Target, the XisI protein from Leptolyngbya: MDATCQPNATLDLSPKKNDYRAIVIDVLNQFLHASKDEIETVPVFDTVHDRYQLLDLGWRGEDERVFLPIVHLDLINGKVWIQENRTDVDIARSLMQAGVERQDIVLGLHPPSFRQMGDYAIE

Starting minibinder: SRVSEEELRRRLEKVSREELLEIIEEFIKELERKLRRVGKSNAIKTAIELAQMLLDNARAGKVDFEEMVGKLLDVLRYVRDEELYDFVVRAVDN

The two are predicted to dock like this:
């Protein structure tokens, strides 16, 4: 094989997608740290289709069923879509602090017409 | 039946821009009060975010009066809450 001088720059053929996938998982795992009463926060991570959800799951007492998506993030075309956030945490800020660029975040939980007024990507 | 959305739009269209900003500010405060009373509501939480974005952009001159009216009505339609709707009706009538 010819030993030609080539740039030492490493080509990461999917650097953003792999980086963002890891970031999404890491951010969501932070919600799994604290123990909850009789309600468990359960991860449902589909790394094949890039769907990342946390569910509150259990029973409050004997008569209140809790089965509730509390956070849902999708990785679509190199962007992180925040589709649901029932927590008090500003997940967009958490994603940016972990390395997701602002223009790569979409507030999917907001109607499209309102996204134009916001500080994140429209799609 | 309550004040129709069409009639509310007509009333909102008659106030000044400054009055509409005040209505949006008071609506956000009422949303926040209601969120504290119910404890958790994704609809109310999102409505606060939408209304706050509307208010901030309107104060920055990025949203004209007609769009402010339309977007406020959109938030009311999104949250689907009779008490909050009535609150805005009362606010515009003052």

All structures and outcomes described here are computed predictions, and none comes from a laboratory measurement.

Trial 1. How does N42D/L50H, in the binder's helix 3, compare with the starting design?

Result: It is far inferior by the score. In the starting baseline, Asn42 hydrogen-bonds to target Glu84 and rests against Arg86, while Leu50 packs against target His110, Pro111 and Phe114. The variant cannot be placed reliably on the target. A new charge beside Glu84 or a polar ring replacing leucine could be responsible.

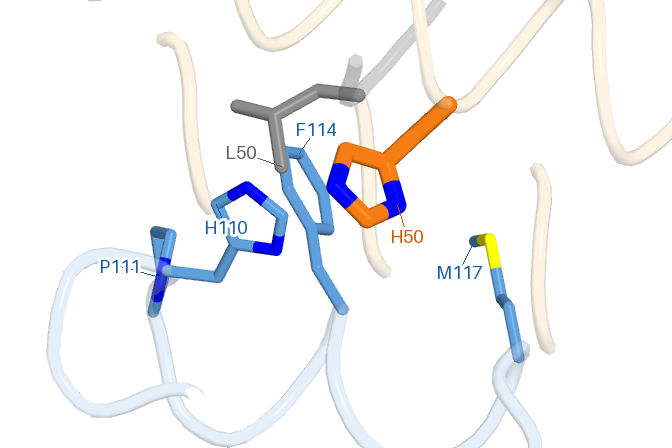
L50H near target His110, Pro111 and Phe114, with the old side chain gray, the new one orange and target residues blue. Throughout, dashed lines are the polar contacts of just the one model drawn; the discussion ignores those that don't recur across predictions.

Trial 2. What does L50F do alone?

Result: The substitution is predicted to be very damaging. Leu50's contacts with the target's three rings give way to an uncertain binding position. Phenylalanine is also hydrophobic, so its larger, flatter shape is the likely difficulty.

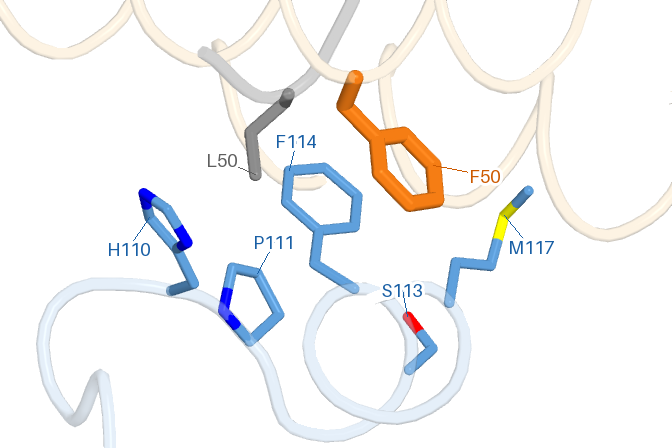
L50F with target His110, Pro111 and Phe114.

Trial 3. How does K71L/D74Y, in helix 4, fare?

Result: The pair outperforms the baseline in silico and is carried forward. Lys71 lies against target Ser113, Phe114 and Met117; Leu71 trades Met117 for Pro111. Asp74 touches only Phe114, whereas Tyr74 packs against target His110, Pro111 and Phe114 and hydrogen-bonds to His110 and the Leu109 backbone. Uncharged side chains plausibly suit these rings better, although the trial cannot divide the credit.

The binder also shifts. Its Asn42 leaves target Glu84 and Arg86 for Asp88 and Val89, and its Lys45 loses a hydrogen bond to the target's Thr87 backbone.

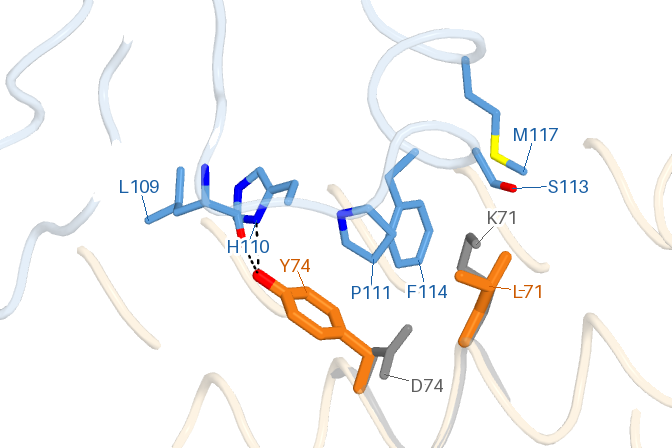
K71L/D74Y with target Leu109 to Pro111, Ser113 and Phe114, the old binder overlaid on the new pose.

Trial 4. What is the effect of L50W in helix 3?

Result: It underperforms badly in silico. Leu50 now sits against target His110 and Phe114, and with tryptophan no dependable pose emerges. The double ring probably needs more room than this site offers.

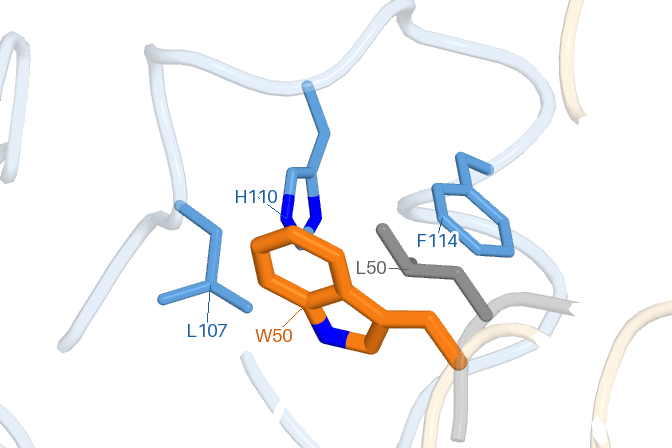
L50W with target Leu107, His110 and Phe114.

Trial 5. What happens with N42Q/L71R, spanning helices 3 and 4?

Result: This pair is predicted to be very harmful. Asn42 contacts target Asp88 through Asp90, but Gln42 moves to Glu84 and Arg86, bonding to the latter's backbone. Arg71 gives up leucine's contact with target Pro111, reaches Met117 and bonds to the Ser113 backbone.

The binder shifts, gaining hydrogen bonds through its Lys45 and Glu49 but losing Tyr74's bond to target Leu109, Glu67's bond to Ser113 and Leu54's contact with Phe114. The new bonds apparently fail to compensate, and neither substitution can be singled out.

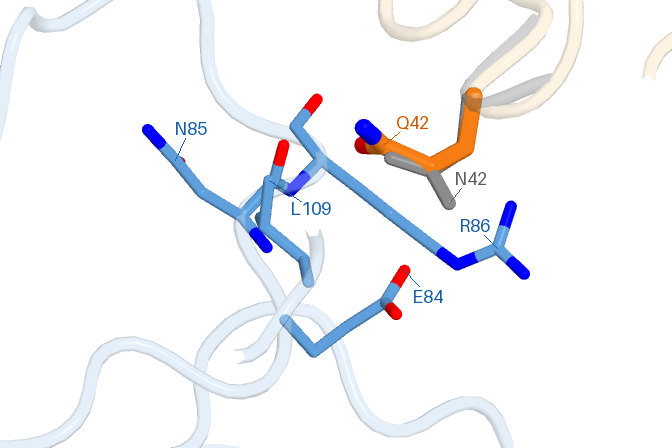
N42Q with target Glu84, Asn85 and Arg86, the old binder overlaid on the new pose.

Trial 6. How does L71I compare with the baseline?

Result: By the score, it is greatly inferior. Leu71 fits against target Pro111, Ser113 and Phe114, while the isoleucine variant has no trustworthy placement. The two residues are the same size, so branching next to the backbone may spoil the fit or strain helix 4.

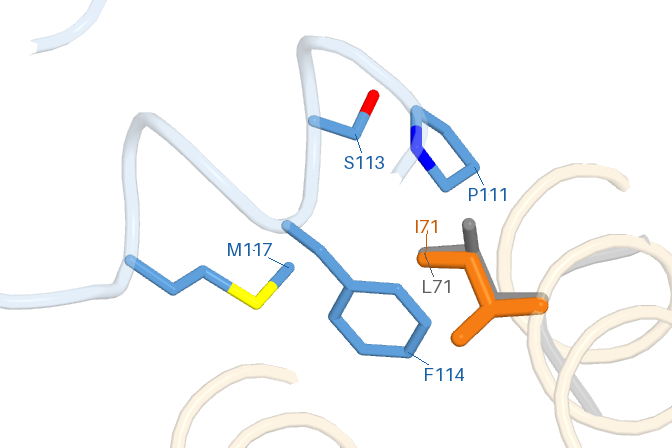
L71I with target Pro111, Ser113 and Phe114, the variant overlaid on the earlier pose.

Trial 7. What follows from T46E in helix 3?

Result: The substitution is predicted to be advantageous and joins the baseline. Thr46 only grazes target His110, whereas the longer Glu46 lies against it and forms a hydrogen bond. A carboxylate is a natural partner for a histidine NH, and this seems to outweigh the loss of binder Asn42's bond to the target's Val89 backbone.

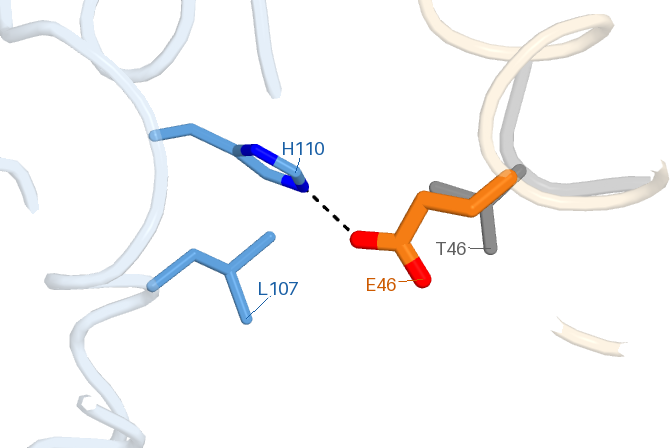
T46E with target Leu107 and His110.

Trial 8. One helical turn away, what does N42F do?

Result: It is superior by the score and becomes the baseline. Asn42, now without its hydrogen bond, simply touches target Asp88 and Val89. Phe42 covers both and extends to Asp90. A broad ring can plausibly bury more of this loop, including the valine, without needing a polar partner.

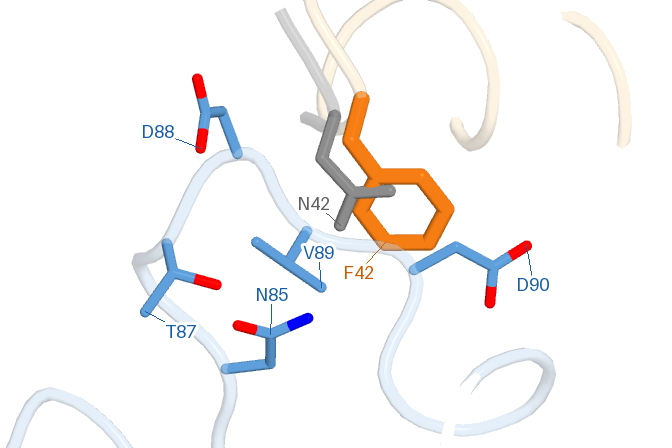
N42F with target Asp88, Val89 and Asp90.

Trial 9. What comes of Y74D, which restores the starting residue in helix 4?

Result: A large predicted harm follows. Tyr74's packing and its bonds to target Leu109 and His110 disappear, and Asp74 offers just a bond to Ser113. Binder Leu71 moves from Pro111 toward Met117, and binder Tyr78 loses His110. This isolates the value of Tyr74, whose ring and hydroxyl appear to anchor the helix.

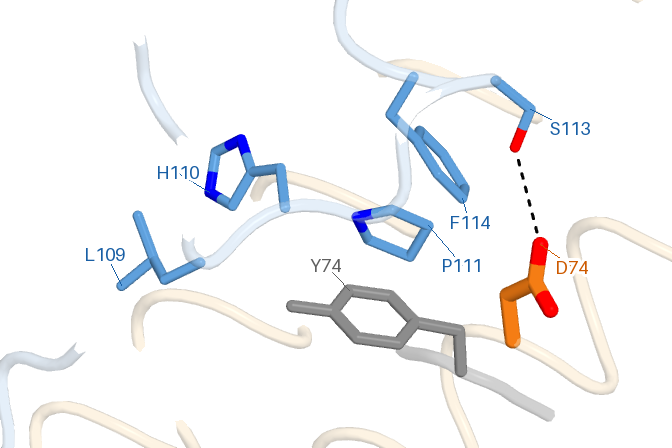
Y74D with target Leu109, His110, Pro111, Ser113 and Phe114.

Trial 10. How does L50Y/E67Q, in helices 3 and 4, perform?

Result: In silico, it underperforms by a wide margin. Tyr50 keeps leucine's contacts with target His110 and Phe114, while Gln67 loses glutamate's hydrogen bond to target Ser113 and hardly reaches it. That loss may matter, but the earlier aromatic substitutions make position 50 equally suspect.

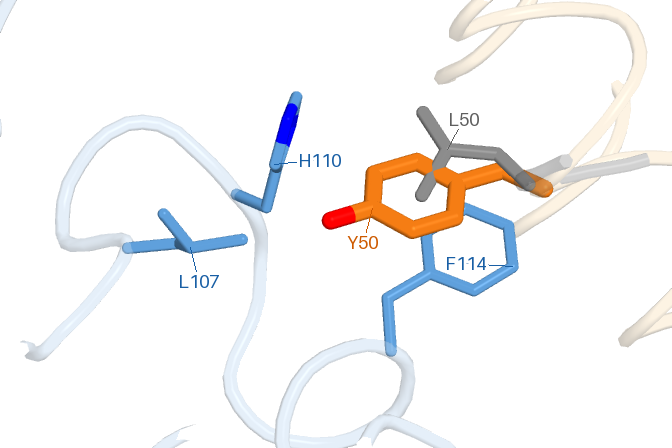
L50Y with target Leu107, His110 and Phe114.

Trial 11. What about M53I/R80Y, in helix 3 and a binder loop?

Result: The pair is inferior by the score. Ile53 touches target Met117, as Met53 does. Arg80 sits near the like-charged target Arg86, and Tyr80 removes that pairing without making a lasting contact. The contacts do not explain the decline, which could come from either substitution.

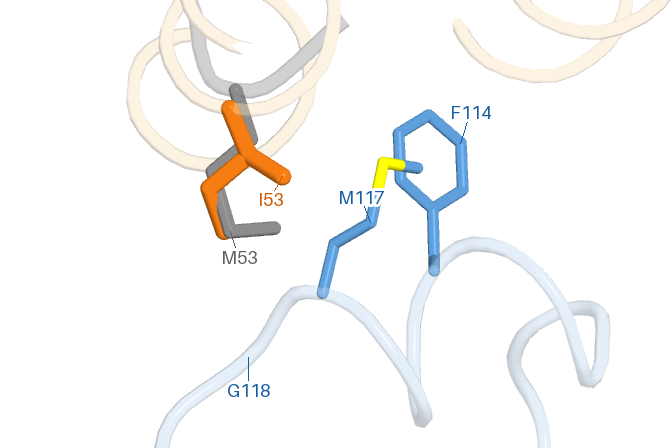
M53I with target Phe114, Met117 and Gly118.

Trial 12. What is the outcome of L54N in helix 3?

Result: It is predicted to be severely damaging. Leu54 presses against target Phe114, which the shorter, polar Asn54 scarcely touches. The aromatic ring probably needs a nonpolar neighbor here.

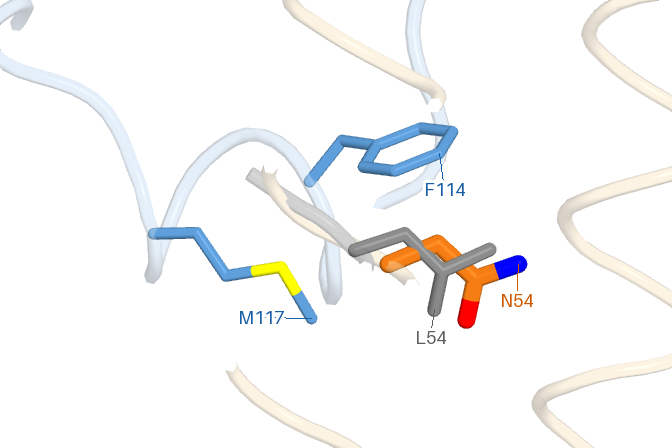
L54N with target Phe114 and Met117.

Trial 13. How does L50A fare?

Result: It is much inferior by the score. Ala50 keeps leucine's contact with target Phe114 but loses His110. Gains elsewhere, including a salt bridge from binder Arg80 to target Glu84, do not rescue it. With both smaller and larger residues faring poorly, the site seems closely matched to leucine.

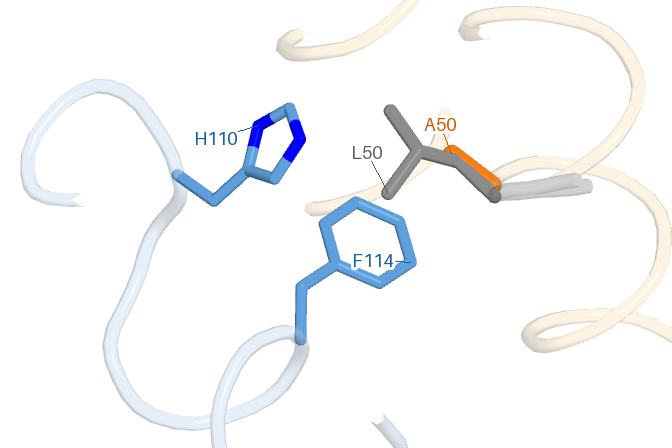
L50A with target His110 and Phe114.

Trial 14. What does M53K do in helix 3?

Result: It is predicted to be tolerated, scoring about level with the baseline, which stays unchanged. Lys53 retains methionine's contact with target Met117 and adds Gly118. Its flexible carbon chain can presumably stand in for methionine while the charged tip stays in water.

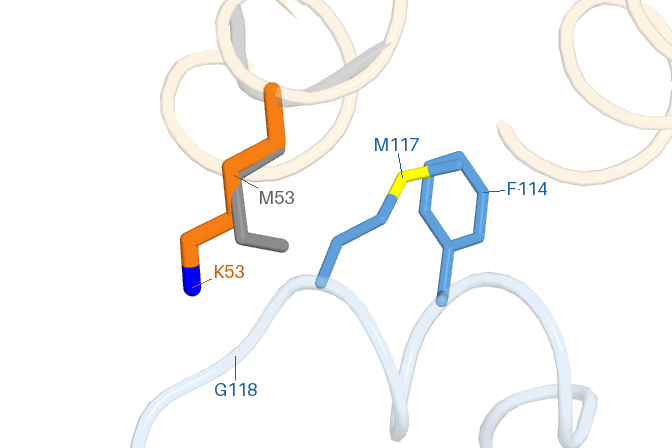
M53K with target Phe114, Met117 and Gly118.

Trial 15. What is the effect of Y85F in helix 5?

Result: The substitution is predicted to be harmless, but brings no clear gain and is not kept. Neither Tyr85 nor Phe85 makes persistent contact with the target, so removing the hydroxyl has little to disturb at the interface.

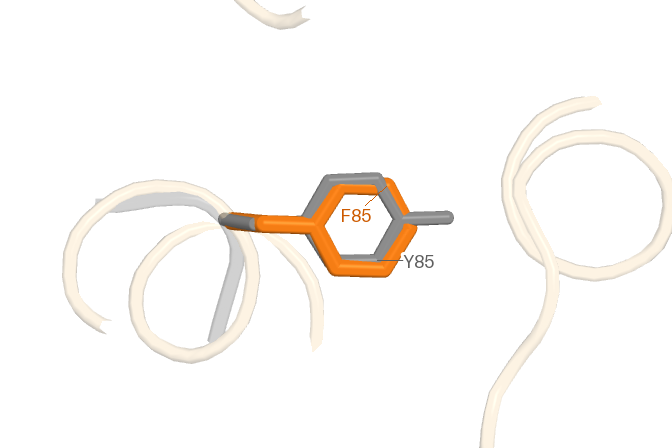
Y85F, with no target residue near enough to be drawn.

Trial 16. How does L54M/L71E, in helices 3 and 4, compare?

Result: The variant heavily underperforms in silico. Met54 loses leucine's hold on target Phe114. Glu71 keeps Phe114 but gives up target Pro111 and Ser113, and binder Glu67 no longer bonds to Ser113. A salt bridge forms between binder Arg80 and target Glu84, yet the reduced packing probably counts for more. Each substitution's share is unknown.

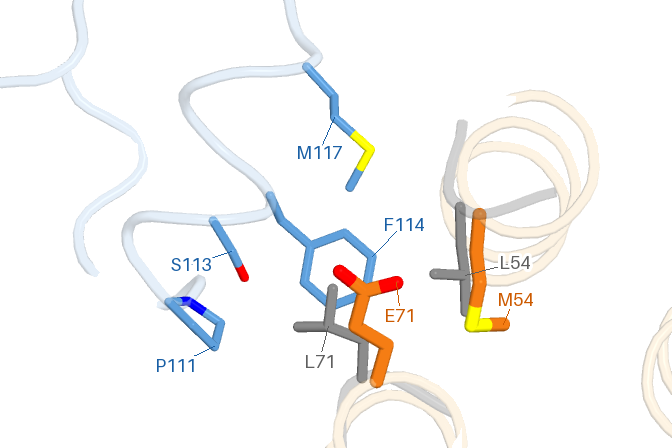
L54M/L71E with target Pro111, Ser113, Phe114 and Met117.

Trial 17. What happens with E46K in helix 3?

Result: Reversing the charge is predicted to be harmful. Glu46 hydrogen-bonds to target His110, whereas Lys46 only brushes His110 and Leu107. Like the original threonine, lysine makes no such bond, suggesting that length helps only when paired with a suitable acceptor.

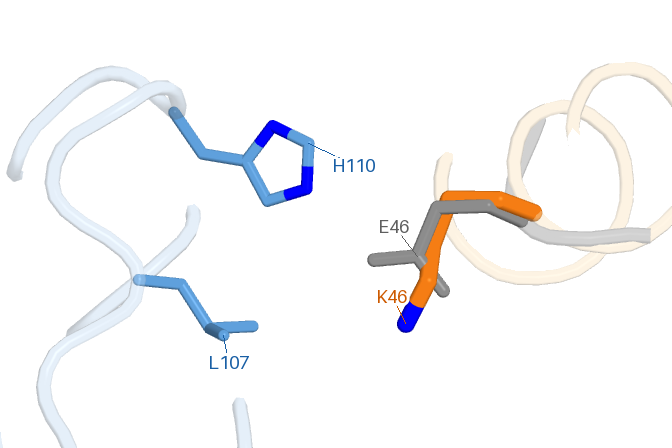
E46K with target Leu107 and His110.

The best design overall comes from trial 8 and carries N42F/T46E/K71L/D74Y. It is far superior to the start by the score, and its interface is predicted with confidence.

Final minibinder: SRVSEEELRRRLEKVSREELLEIIEEFIKELERKLRRVGKSFAIKEAIELAQMLLDNARAGKVDFEEMVGLLLYVLRYVRDEELYDFVVRAVDN

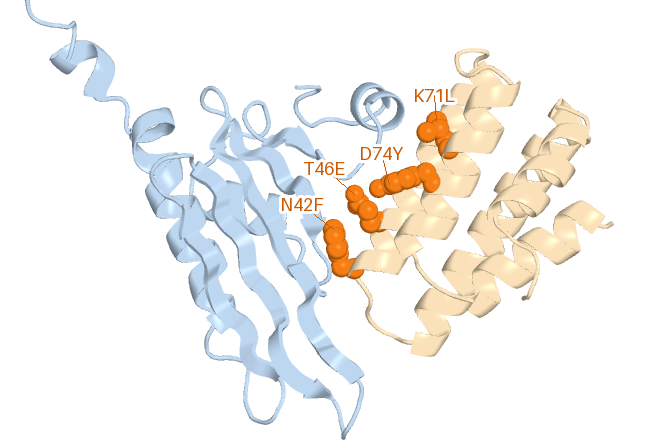
The final complex, with the target pale blue, the binder pale orange and side chains that differ from the start as orange spheres.

The predictions favor a binder whose helices 3 and 4 fit closely around target His110, Pro111 and Phe114. Leucines at binder positions 50, 54 and 71 supply the nonpolar packing, supported by Val75 and Tyr78. Position 74 favors tyrosine, which both covers the rings and bonds to target His110 and the Leu109 backbone. Position 46 favors an acceptor long enough to reach His110, such as glutamate, and position 42 a phenylalanine over the target's Asp88 to Asp90 loop. Binder Glu67 bonds to target Ser113, although its contribution is never tested alone. Position 53 accepts methionine or lysine, and position 85 tyrosine or phenylalanine.

The predictions argue against aromatic rings or alanine at binder position 50, asparagine at 54, isoleucine at 71, aspartate at 74 and lysine at 46. Charged residues at 71 also look unfavorable, though they are tested only alongside other substitutions. Extra polar contacts elsewhere are not predicted to make up for a poorer fit around target His110 and Phe114.